A binder for this HTH arsR-type domain-containing protein has to cover a largely helical surface on which small, nonpolar side chains lie among charged and polar ones. The chemical problem is to bury the nonpolar patches without stranding their polar neighbours away from water or a partner. All structures and outcomes described here are computational predictions, and none has been measured experimentally.

Target sequence: MVKSRRSTSTEVLARCCTPGGDAPLSAHEALAMAGDLKVLADPVRLRLLSLIAASEASEACACDLVPSLGRSQPTVSHHLSVLTAAGFVTREQRGRWAWYRVVPERMAALGHAVAAFSDARG

Starting minibinder, 81 residues: SEEEKEKKIIKKLAKIGIDYFKKEYGKEVIESVEQYPDNDKILYLTIYLLVKNDDDDEEVVLITVKFDKEKGEVLEIMVIV

The binder presents a four-stranded sheet. One end meets target H28, L31 and K38, and the other covers target S81 to G87. Each variant carries mutations in the binder and is compared with the current lead, initially the starting design.

E31D/V60Y alters a glutamate that hydrogen-bonds to target H28 and rests on L31, and a valine that contacts target L31 and K38. The variant ranks far worse. It cannot be placed reliably on the target, so its contacts are unknown. Aspartate may fall short of the histidine, or tyrosine may be too bulky.

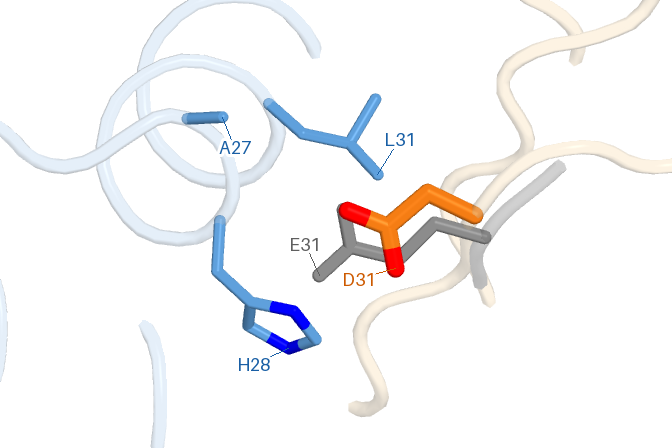
Binder E31D near target A27, H28 and L31, with the old side chain gray, the new one orange and target residues blue. Here and below, any dashes link polar atoms that lie close in one sampled model; the text goes by what most predictions agree on, which may be fewer bonds.

In S32V/E34H/T46A, the serine grazes target H28 and L31, the glutamate has no stable partner, and the threonine hydrogen-bonds to the target backbone at A85 and A86. Predicted binding improves greatly, and this becomes the current lead. Binder A46 now nestles against those two alanines, while the other two positions stay peripheral. A close methyl fit may suit this patch better than a buried hydroxyl, although no mutation is isolated.

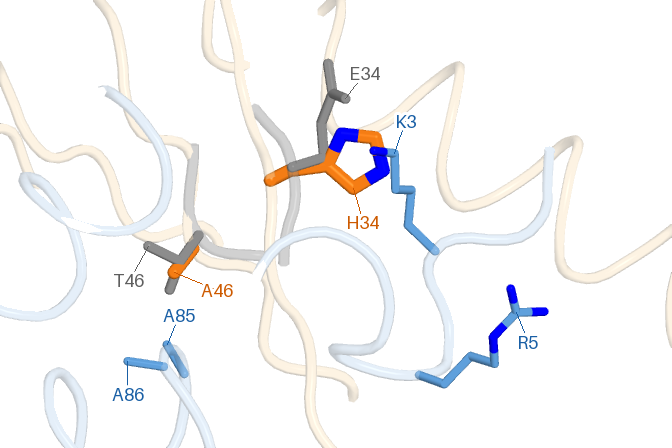
Binder T46A and E34H with target K3, R5, A85 and A86.

E31P puts proline in the first strand, replacing the glutamate that engages target H28 and L31. It is predicted to be severely damaging. The binder shifts, P31 only brushes target V12, and binder V33 loses target H28, L31 and A32, although new contacts form elsewhere. Proline lacks both the carboxylate and a backbone NH, so it probably removes an anchor and distorts the strand.

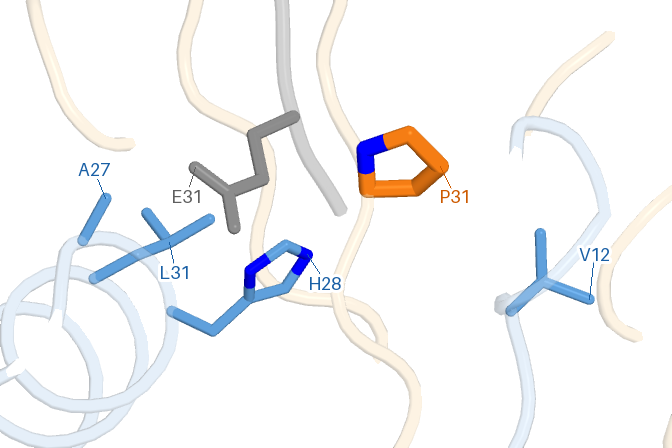
Binder E31P with target V12, A27, H28 and L31.

L49Y enlarges a second-strand leucine that has only marginal contact with target L31. The variant is predicted to bind much more weakly. Tyrosine is equally marginal, yet the binder moves and its L62 leaves target V39. The effect may be indirect, through crowding within the binder's own fold.

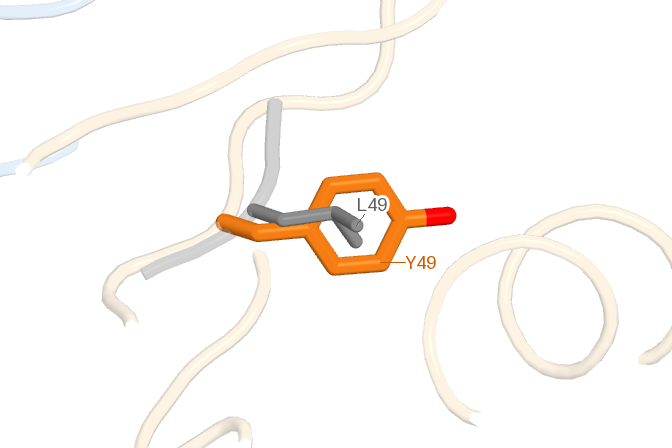
Binder L49Y, with no target residue close enough to be drawn.

T64W exchanges a third-strand threonine lying against target V82 and A85 for tryptophan. This ranks far below the current lead. The indole keeps both partners, but binder A46 loses target A86, suggesting that the large ring props the sheet away from the helix.

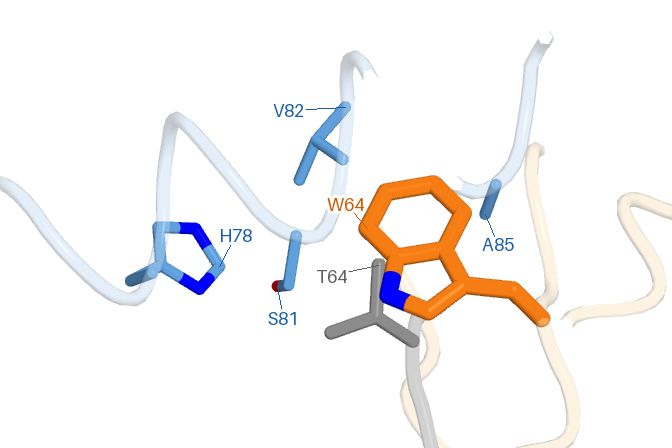
Binder T64W beside target H78, S81, V82 and A85.

H34E/L50V restores glutamate at a position with no consistent target contact and shortens a leucine resting on target L31. The pair is predicted to impair binding greatly. Binder V50 still reaches that leucine and E34 skims target T8. Despite gains at target H78 and S81, binder E31 and L62 stop packing against target H28 and K38, respectively. Looser packing at this end is a plausible cause, though either mutation could contribute.

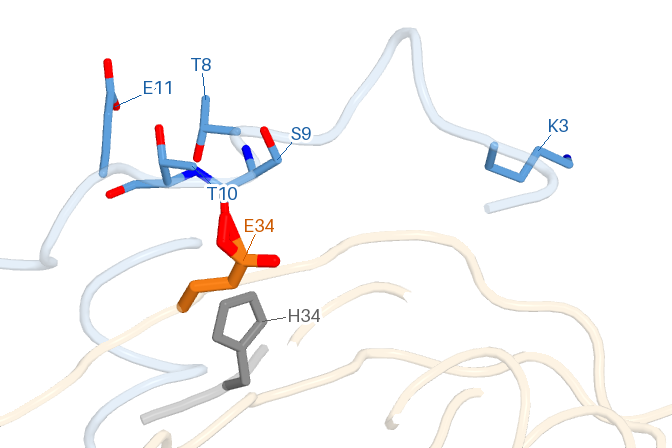
Binder H34E near target K3 and T8 to E11.

D38L/L62K changes an aspartate just within reach of target S4 and a leucine that covers target K38 and V39. Much weaker binding is predicted, and no dependable binding geometry emerges. Lysine at binder position 62 would put a positive charge beside another lysine and a nonpolar valine, a likely penalty that cannot be separated from D38L.

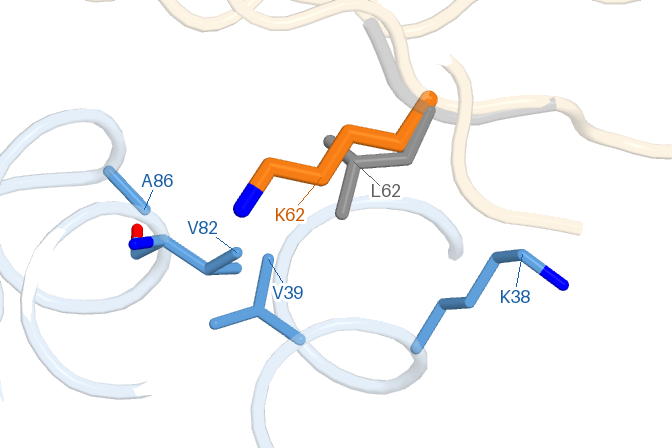
Binder L62K laid onto the earlier design's pose, with target K38, V39, V82 and A86.

M78I replaces a fourth-strand methionine that leans on target H78. The variant ranks better and becomes the current lead. Isoleucine contacts both target H78 and V82. Elsewhere, binder Q35 gains a hydrogen bond to the target A86 backbone and Y44 reaches target S81, while L62 loses target K38. The β-branched side chain probably suits the strand and fills the patch with less loss of flexibility.

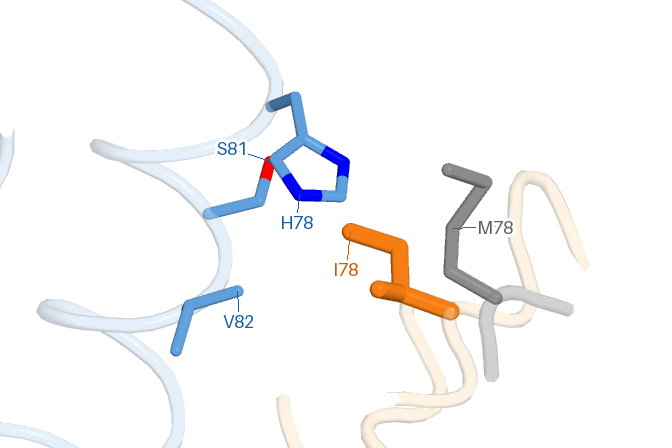
Binder M78I with target H78, S81 and V82.

I10F/Y36F/N39Y alters a helix residue with no persistent target contact, a tyrosine hydrogen-bonded to target R5, and an asparagine bonded to the target R91 backbone. Together they are predicted to impair binding. Binder F36 now lies against target L13, and Y39 meets target T84 and T90 and bonds to the V89 backbone. These contacts may not repay the loss of the earlier hydrogen bonds, including that from binder Q35 to target A86.

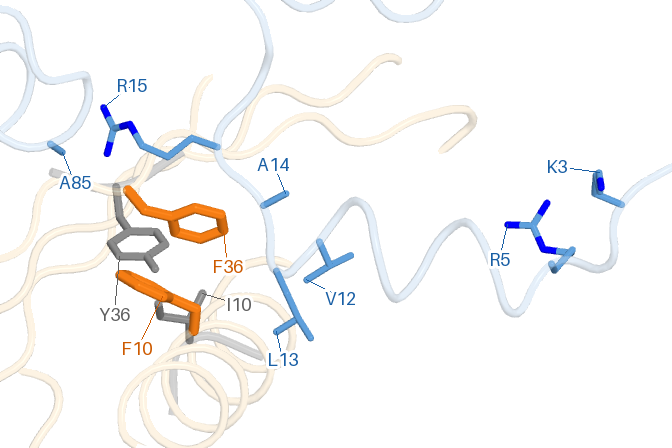
Binder Y36F and I10F with target residues including R5, L13 and A85.

K11M/Q35A/N39A changes a helix lysine without a regular partner and two first-strand amides. Binder Q35 hydrogen-bonds to target D36, R106 and the A86 backbone, and binder N39 to the target R91 backbone. The variant ranks far worse, with no reliable placement. Alanine cannot make these side-chain bonds, so their joint removal is the likeliest explanation.

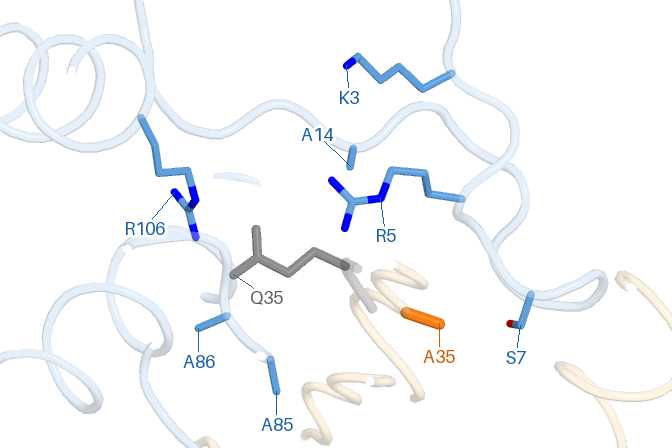
Binder Q35A with target residues including A85, A86 and R106.

In K7N/I10W/I42Y, binder K7 and I42 lightly touch target R5 and R91, respectively, while I10 has no steady partner. Binding is predicted to weaken. Binder Y42 settles against target R91, but the binder shifts and its Q35 loses the bond to target A86. The added aromatic contact may come at the expense of the overall fit.

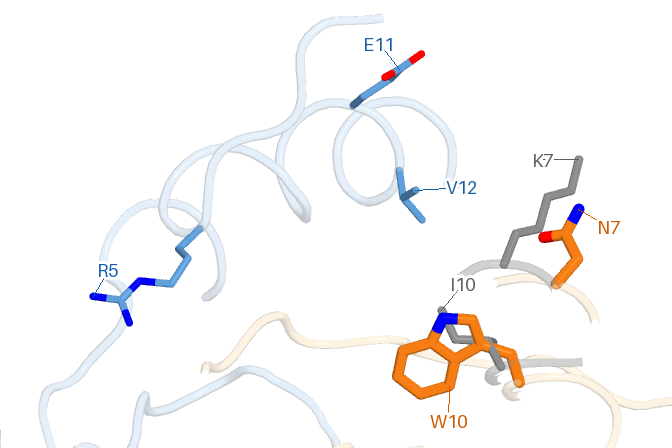
Binder K7N and I10W near target R5, E11 and V12.

V33R/Y44L affects both ends of the interface: the valine sits on target H28, L31 and A32, and the tyrosine spans target S81, T84, A85 and R91. The combination is predicted to be highly damaging. Arginine keeps the valine's partners and adds a hydrogen bond to target H28, but leucine reaches only target T84 and A85, and binder V60 trades packing on target K38 for A34. Reduced coverage, a partly buried charge, or both could be responsible.

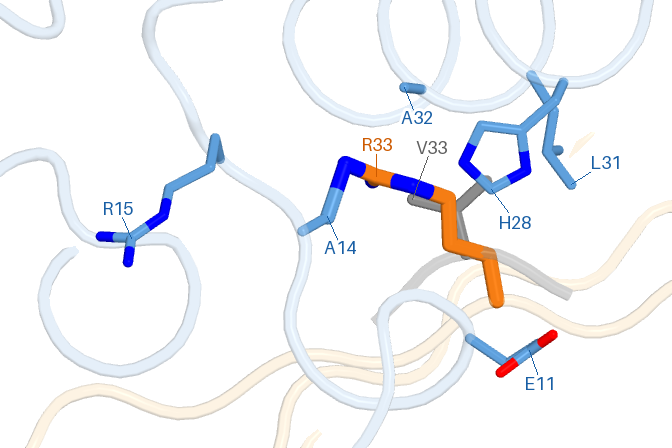
Binder V33R with target residues including H28, L31 and A32.

I10M/E76V replaces the noncontacting helix isoleucine and a fourth-strand glutamate hydrogen-bonded to target S81. It ranks much worse. Neither new residue holds a target contact, the binder moves, and its Q35 no longer bonds to target A86. The glutamate may help position this edge of the sheet, although an effect of I10M on the fold remains possible.

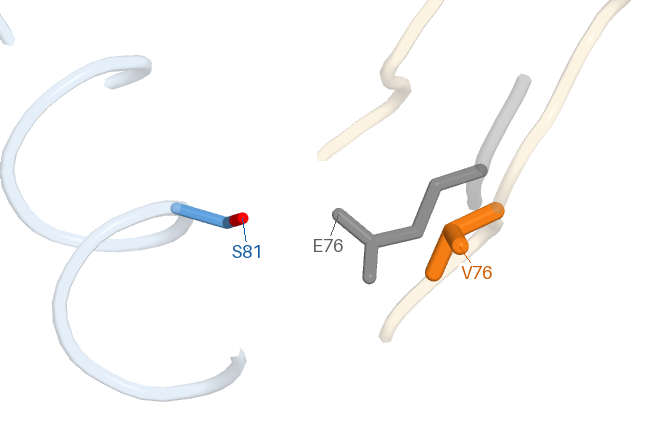
Binder E76V beside target S81.

Q35K/K41D changes the glutamine bonded to target D36, R106 and A86, along with a loop lysine that has no lasting contact. The variant is predicted to bind more tightly and becomes the current lead. In a shifted pose, binder K35 lies against target R106 despite their like charges, and D41 grazes target R91. Binder K66 is no longer close to target R91. Relief of repulsion there may help, but the contacts do not clearly explain the gain.

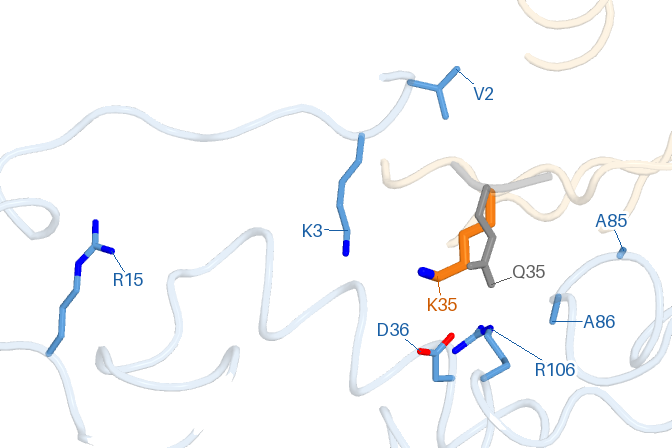
Binder Q35K with target residues including D36, A86 and R106.

N39D/L62V puts a charge on a residue at the fringe of target T84 and R91 and trims the leucine over target K38 and V39. This variant ranks worse. Valine retains both partners and aspartate still skims target R91, but the binder shifts and its E31 loses the hydrogen bond to target H28. The sheet may have to move for the shorter side chain to reach, although N39D could also contribute.

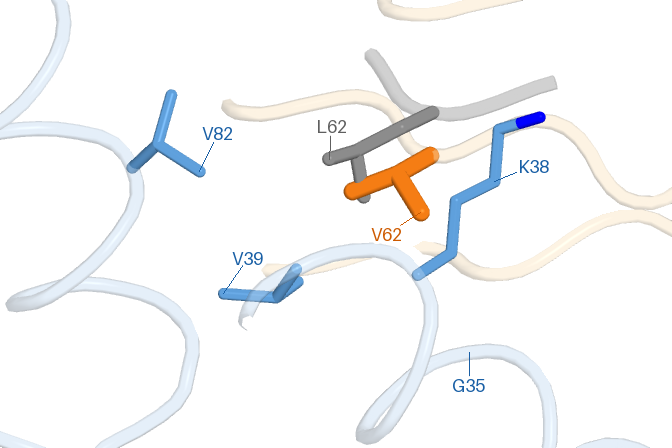
Binder L62V with target G35, K38, V39 and V82.

Y36H/Y44E/L62V shortens the same leucine and replaces two tyrosines: binder Y36, now without a stable partner, and Y44, which covers target S81, T84, A85 and R91. Predicted binding is far weaker. Binder E44 keeps only target T84 and A85, while V62 adds target G35. The narrower coverage echoes Y44L and suggests that the ring matters, though neither variant tests it alone.

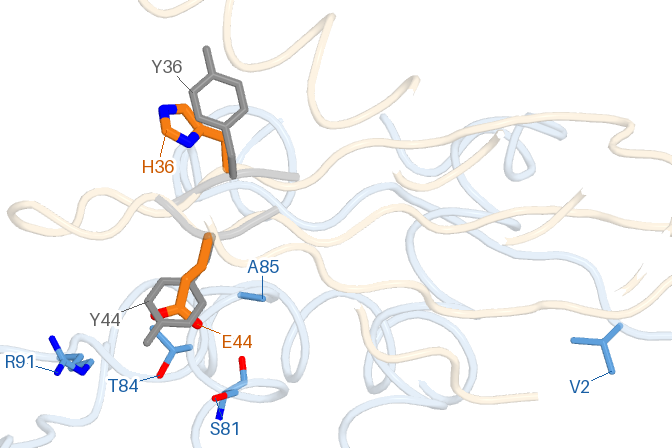
Binder Y44E and Y36H with target V2, S81, T84, A85 and R91.

K7R/E24Q makes two conservative changes at helix positions that have no sustained target contact. They are predicted to be tolerated, ranking about level with the current lead, which is retained. Neither new side chain engages the target, consistent with the lack of effect.

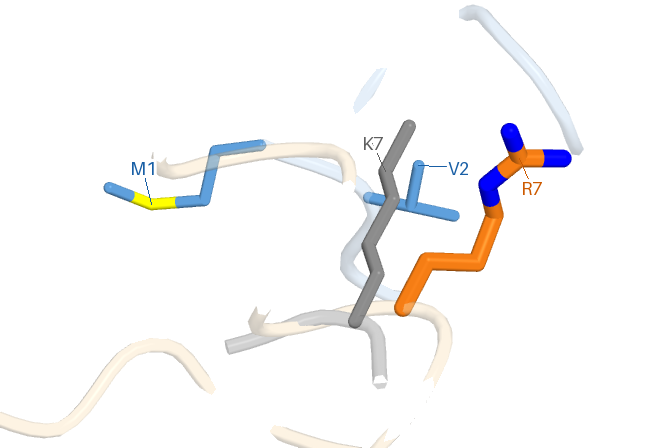
Binder K7R with target M1 and V2.

K7R/P37V pairs the same helix mutation with replacement of a first-strand proline that rests on target A85. The pair is predicted to be advantageous and becomes the current lead. Valine only brushes target T84, A85 and G87, but binder K35 gains a salt bridge to target D36, and binder N39 regains its bond to the target R91 backbone. Given the neutral result of K7R/E24Q, P37V is the likelier cause, perhaps because a more regular strand positions its neighbours better.

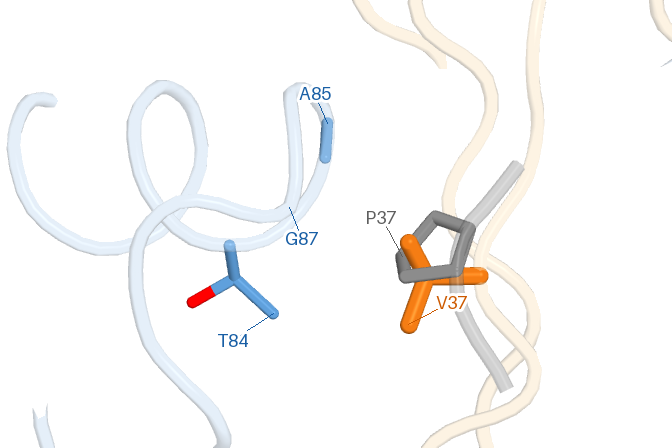
Binder P37V beside target T84, A85 and G87.

The best design overall carries K7R/S32V/E34H/Q35K/P37V/K41D/T46A/M78I. It ranks far better than the start, and its interface is predicted with confidence.

Final sequence: SEEEKERKIIKKLAKIGIDYFKKEYGKEVIEVVHKYVDNDDILYLAIYLLVKNDDDDEEVVLITVKFDKEKGEVLEIIVIV

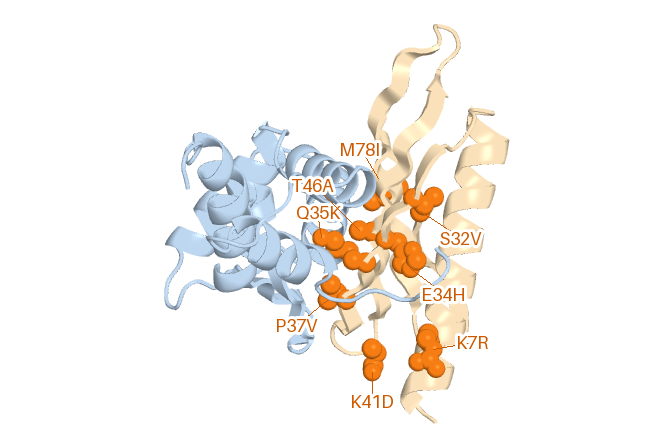
The whole final complex, with the target pale blue, the binder pale orange and side chains that differ from the start as orange spheres.

For this target, the predictions favor a sheet with a closely fitted nonpolar face and polar anchors at its edges. Binder V33, Y48, L50, V60 and L62 cover target L31 to V39, with Y48 also hydrogen-bonding to target D36. Against target H78 to A86, the preferred set is a small residue at binder position 46, compact β-branched residues at 64 and 78, and a broad tyrosine at 44. Around these, binder E31, K35, N39 and E76 pair with target H28, D36, the R91 backbone and S81, respectively.

The predictions disfavor proline at binder position 31 and large aromatics at 49 or 64. With less certainty, because the mutations come in combinations, they also argue against charges at binder positions 33, 44 or 62, shorter side chains at 50 or 62, and trading the polar anchors for nonpolar residues.